Nanobody variants against a LuxR C-terminal-related transcriptional regulator

The target is a LuxR C-terminal-related transcriptional regulator from Oceanobacillus, possibly one domain of it: MVKLLIIGPPSISTHKLYSRVSREADINLIGIVDNESEIKDIISDDQPDLILVHYAEERLYLAETIKNSFPEMKLMFVLSSSRKDAIFYGLKIGVVSFILNNVTPHCLVRSISNVCEDQHVVSGELVRTLLVNIRTEDFFEKQLFNHKLGKHFSLSRRDNEIAFLVYKNKKNIEIAEYLKLKEKTVRDYVSKIYRKFGVRKRTELIQILTEIMQIEEKMLEK

The starting nanobody, numbered sequentially along its chain: DVQLVESGGGLVQPGGSLRLSCAASGFDDDIDAMGWFRQAPGKEREFIGAINWFKDRIFYAVSVKGRFTISRDNSKNTLYLQMNSLRPEDTAVYYCAAGEVLYWESEYYAYWGQGTLVTVSS

All structures and outcomes here are computed predictions about the interface, and none comes from a laboratory measurement.

The first mutant, W104I in the nanobody's CDR3, is predicted to diminish binding greatly. The tryptophan lies against the target's G31, V33 and I42, hydrogen bonds to the backbone of I30, and pairs its own backbone with that of I32. With isoleucine, the nanobody has no reliable placement on the target. This short, branched side chain cannot donate a hydrogen bond and probably fills the site poorly. The starting design remains the current lead.

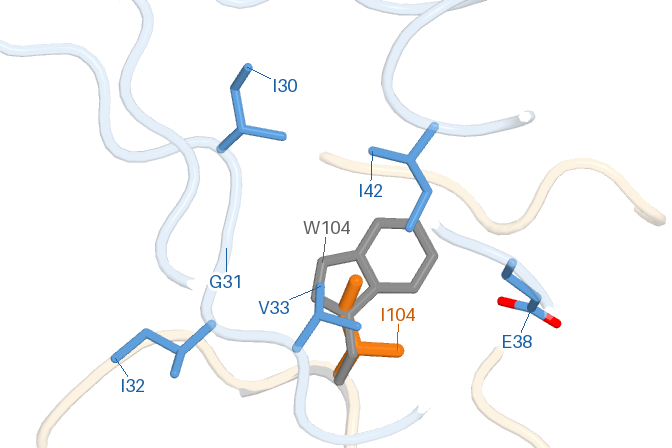
W104I, with the old side chain in gray, the new one in orange, and target residues including I30, V33 and I42 in blue. These views use one predicted model apiece and draw its polar contacts as dashes; the discussion ignores those that don't recur across predictions.

One position earlier, Y103A is also predicted to diminish binding sharply. The tyrosine rests on the target's P10, H15 and I32 and hydrogen bonds to H15. Alanine leaves only a methyl group to cover that surface, which may be why the modelled complex becomes uncertain.

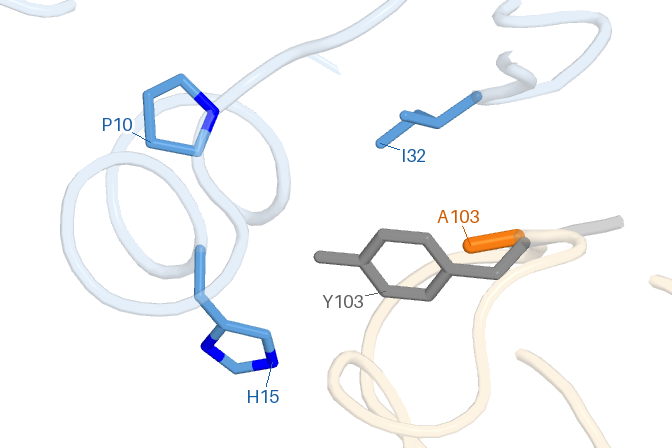
Y103A beside the target's P10, H15 and I32.

Y103W puts a larger ring at the same position and is predicted to diminish binding severely. No dependable pose emerges, so its contacts cannot be read. Being aromatic is apparently not enough: tryptophan has a different outline and lacks the hydroxyl that tyrosine can offer the target's H15.

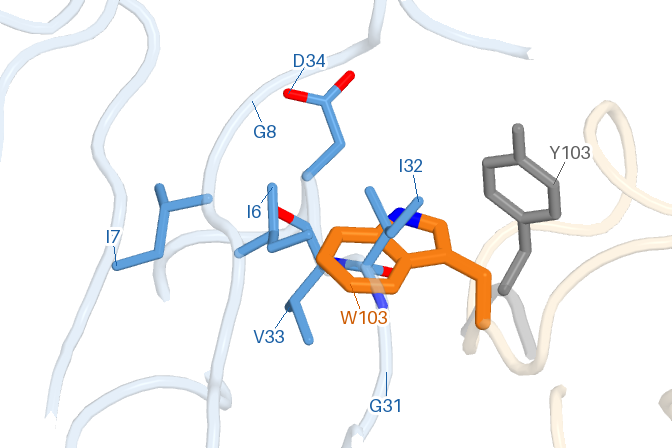
Y103W laid onto the current lead's pose, near target residues I6 to G8 and G31 to D34.

With W104R, predicted binding is about unchanged. Arginine keeps both hydrogen bonds to the target's backbone at I30 and I32, still lies along V33 and I42, and adds a salt bridge to D46. Packing against the target's G31 is lost, and a few contacts shift elsewhere. Like tryptophan, arginine is long and carries an NH donor, which plausibly lets it stand in. The current lead keeps W104.

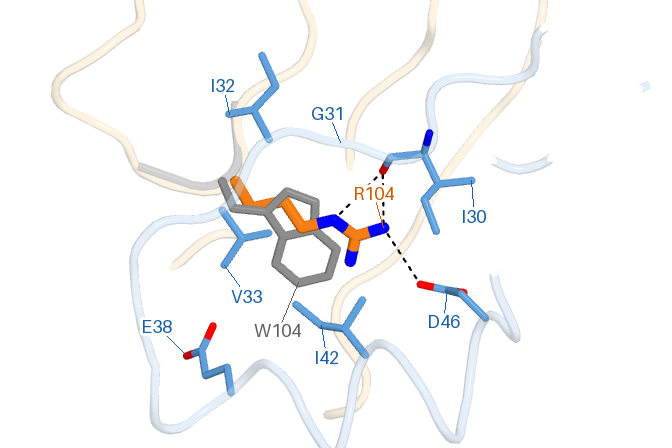
W104R among target residues including I30, I32, V33, I42 and D46.

The Y103L mutant is predicted to diminish binding by a wide margin. Leucine is hydrophobic, but it offers neither a flat ring for the target's P10 and I32 nor a side-chain hydrogen bond for H15, and the nanobody's position becomes uncertain. Together with alanine and tryptophan, it suggests that this site depends on tyrosine's particular shape and polar tip.

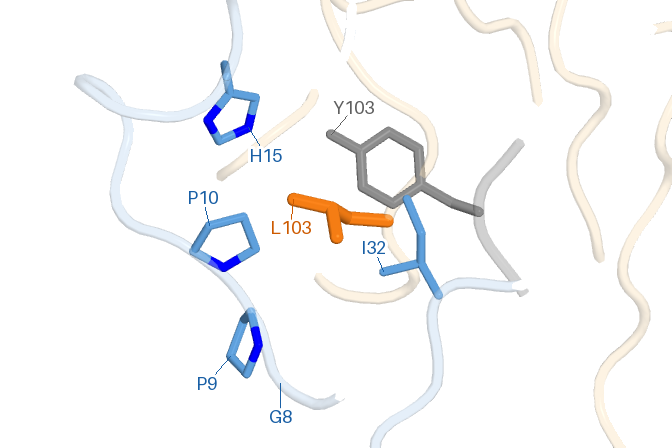
Y103L with the target's G8, P9, P10, H15 and I32.

In CDR1, D32T is predicted to diminish binding heavily. The nanobody's D32 sits against the target's R23, placing a negative charge beside a positive one. Threonine is neutral and branches close to the backbone, so it could remove that attraction or disturb the loop. The mutant has no trustworthy pose that would distinguish the two.

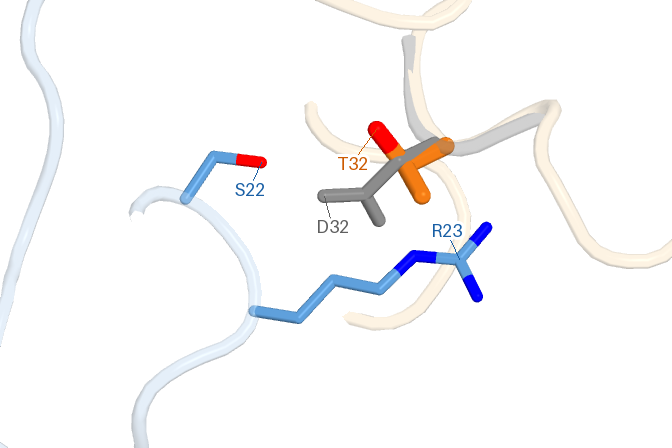
D32T laid onto the current lead's pose, beside the target's S22 and R23.

E107K reverses a charge in CDR3 and is predicted to boost binding. The glutamate has no lasting contact with the target, whereas the lysine forms a salt bridge with the target's D34. The nanobody's neighboring Y108 also gains a hydrogen bond to that aspartate. A positive charge seems well suited to this acidic stretch, and the mutant becomes the current lead.

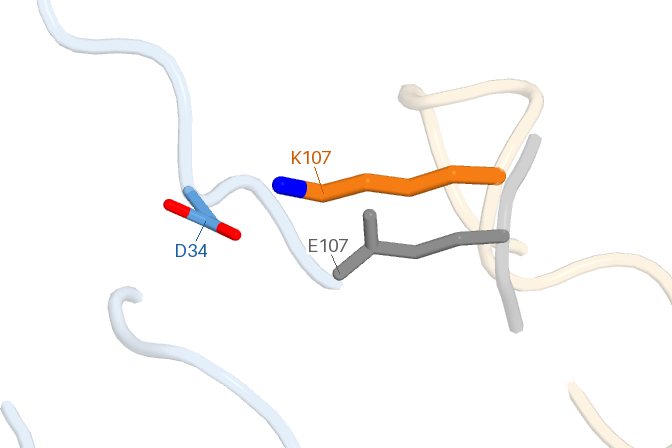
E107K and the target's D34.

Adding a hydroxyl in CDR2 through F54Y leaves predicted binding essentially level. The phenylalanine only grazes the target's R23, and the tyrosine finds no consistent partner, so little is lost or gained. The current lead retains F54.

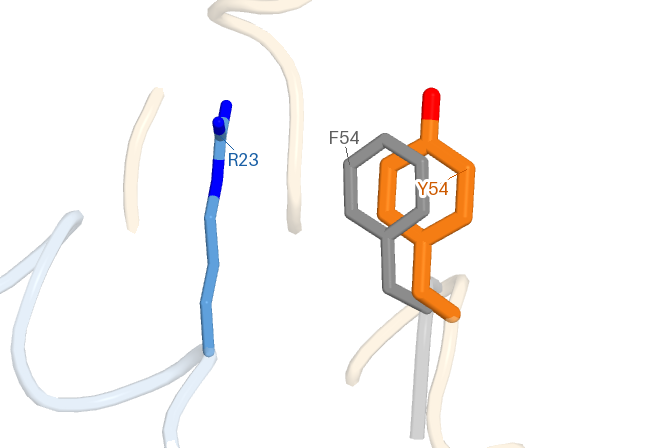
F54Y and the target's R23.

Back in CDR3, W104Y is predicted to diminish binding steeply. Tyrosine preserves the packing on the target's G31, V33 and I42 and the backbone pairing with I32, but loses the hydrogen bond to the I30 backbone. Elsewhere, the nanobody's F59 leaves target L29, and its E100 loses a backbone hydrogen bond to target S19 as V101 gains contact there. Of the four residues seen at position 104, only tryptophan and arginine make the I30 bond, which suggests that packing without it is insufficient.

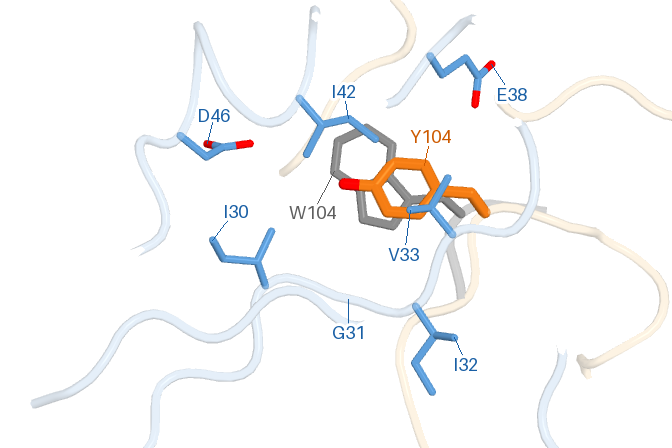
W104Y among target residues including I30, G31, V33 and I42.

Y108P, further along CDR3, is predicted to diminish binding drastically. In the current lead, this tyrosine touches the target's P10 and D34 and hydrogen bonds to the latter. The proline mutant cannot be placed with confidence. Proline both removes the aromatic side chain and constrains the backbone, and either effect could be responsible.

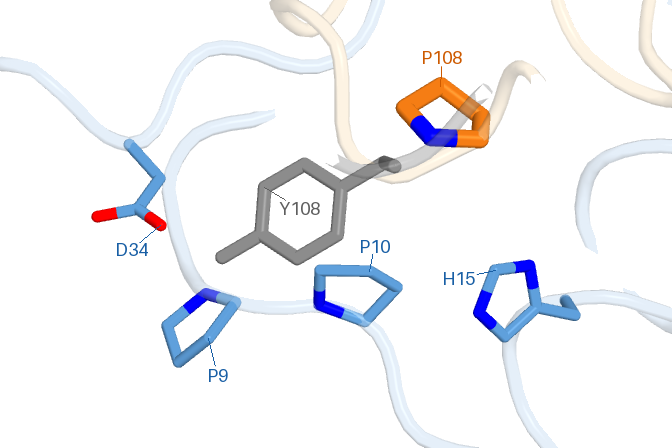
Y108P laid onto the current lead's pose, with the target's P9, P10, H15 and D34.

The CDR1 substitution D32M is predicted to diminish binding greatly. Methionine still touches the target's R23, but CDR2 loosens: N52 loses its hydrogen bond to the backbone of target L29, and K55 loses both its bond to the backbone of target S22 and its packing on R23. Since threonine also fares badly, aspartate's charge or compact polar shape may help seat the neighboring loop.

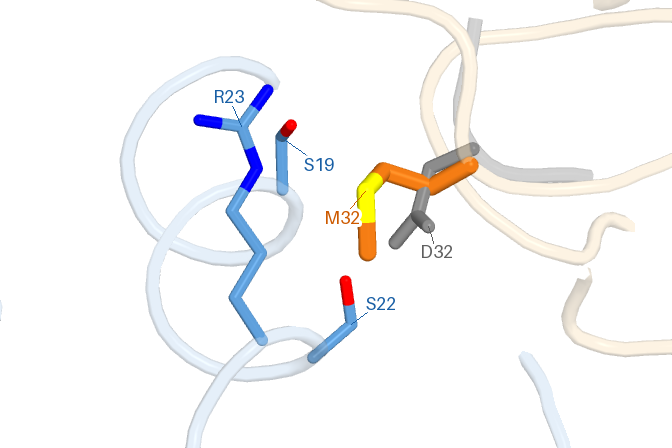
D32M near the target's S19, S22 and R23.

Shortening a CDR2 side chain with R57S is predicted to boost binding. Arginine simply leans on the target's N28, while serine hydrogen bonds to it, and the nanobody's F59 now reaches N28 too. The small polar residue probably allows a closer fit. R57S joins E107K in the current lead.

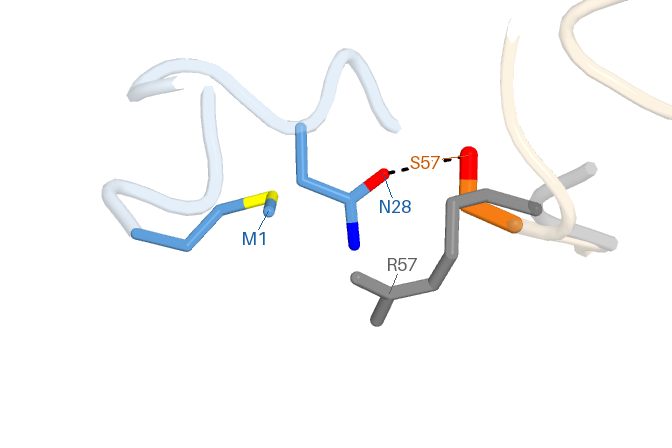
R57S with the target's M1 and N28.

In CDR3, E105S is predicted to boost binding as well. The glutamate lies on the target's V33 and D34 and hydrogen bonds to the backbone of D34 and N35, but it holds a negative charge close to the acidic D34 and E38. Serine only brushes the target's I32 and D34, so relief from repulsion plausibly outweighs the lost bonds. Further away, the nanobody's D30 and K55 gain hydrogen bonds with target R23, and K55 meets target A25. The nanobody's D32 and K65 meanwhile lose their salt bridges to target R23 and D45, respectively. The substitution is carried into the current lead.

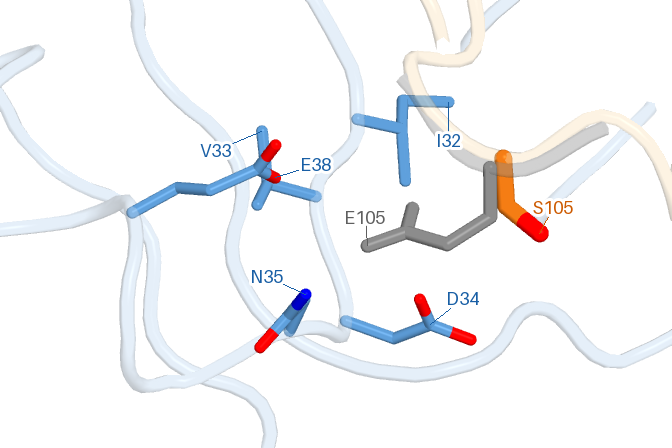
E105S beside the target's I32, V33, D34, N35 and E38.

N52F, in CDR2, is predicted to diminish binding strongly. Asparagine hydrogen bonds to the backbone of the target's L29, and phenylalanine trades that bond for packing on S22 and L29. The nanobody's D30 and K55 lose the contacts they have just gained, although its D32 bonds with target S19 and R23 and its V62 touches target D45. The bulky ring likely leaves a backbone group unpaired and nudges the nearby loops. The current lead keeps N52.

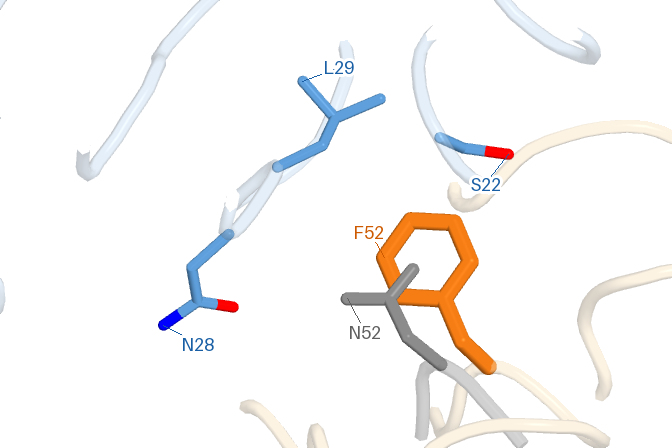
N52F with the target's S22, N28 and L29.

The best design of the series combines R57S, E105S and E107K. Its interface is modelled with confidence, and the combination is predicted to boost binding greatly over the start.

Its sequence is: DVQLVESGGGLVQPGGSLRLSCAASGFDDDIDAMGWFRQAPGKEREFIGAINWFKDSIFYAVSVKGRFTISRDNSKNTLYLQMNSLRPEDTAVYYCAAGEVLYWSSKYYAYWGQGTLVTVSS

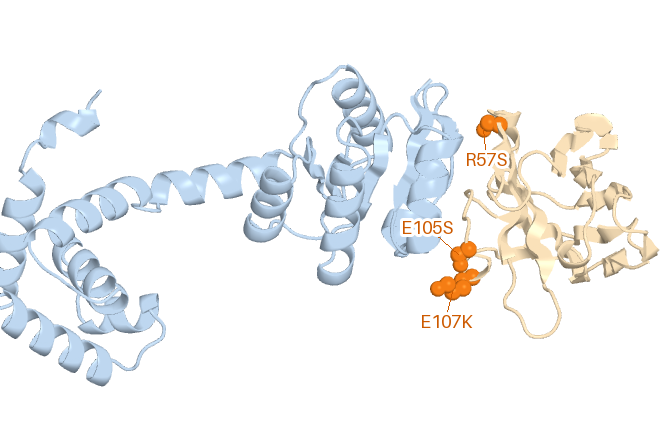
The whole final complex, with the target in pale blue, the nanobody in pale orange, and the side chains of S57, S105 and K107 as orange spheres.

Against this target, the predictions favor a CDR3 that runs along target residues I30 to D34, with the nanobody's L102 and W104 pairing backbone to backbone with I32. Position 103 calls for tyrosine against the target's P10, H15 and I32. Position 104 appears to need a long side chain that both packs and donates a hydrogen bond to the target's I30 backbone, as tryptophan and arginine do. Near the target's acidic D34 and E38, the preferred nanobody residues are a small neutral one at 105, a positive one at 107 and tyrosine at 108.

In the other loops, the predictions favor aspartate at 32 beside the target's R23, asparagine at 52 for the target's L29 backbone, and a small hydrogen-bonding residue at 57 for the target's N28. The nanobody's K55 and F59 also make extensive contact, though no mutant tests them, while position 54 accepts either phenylalanine or tyrosine. The predictions argue against negative charge at 105 or 107, proline at 108, and exchanging a hydrogen bond to the target's backbone for packing alone.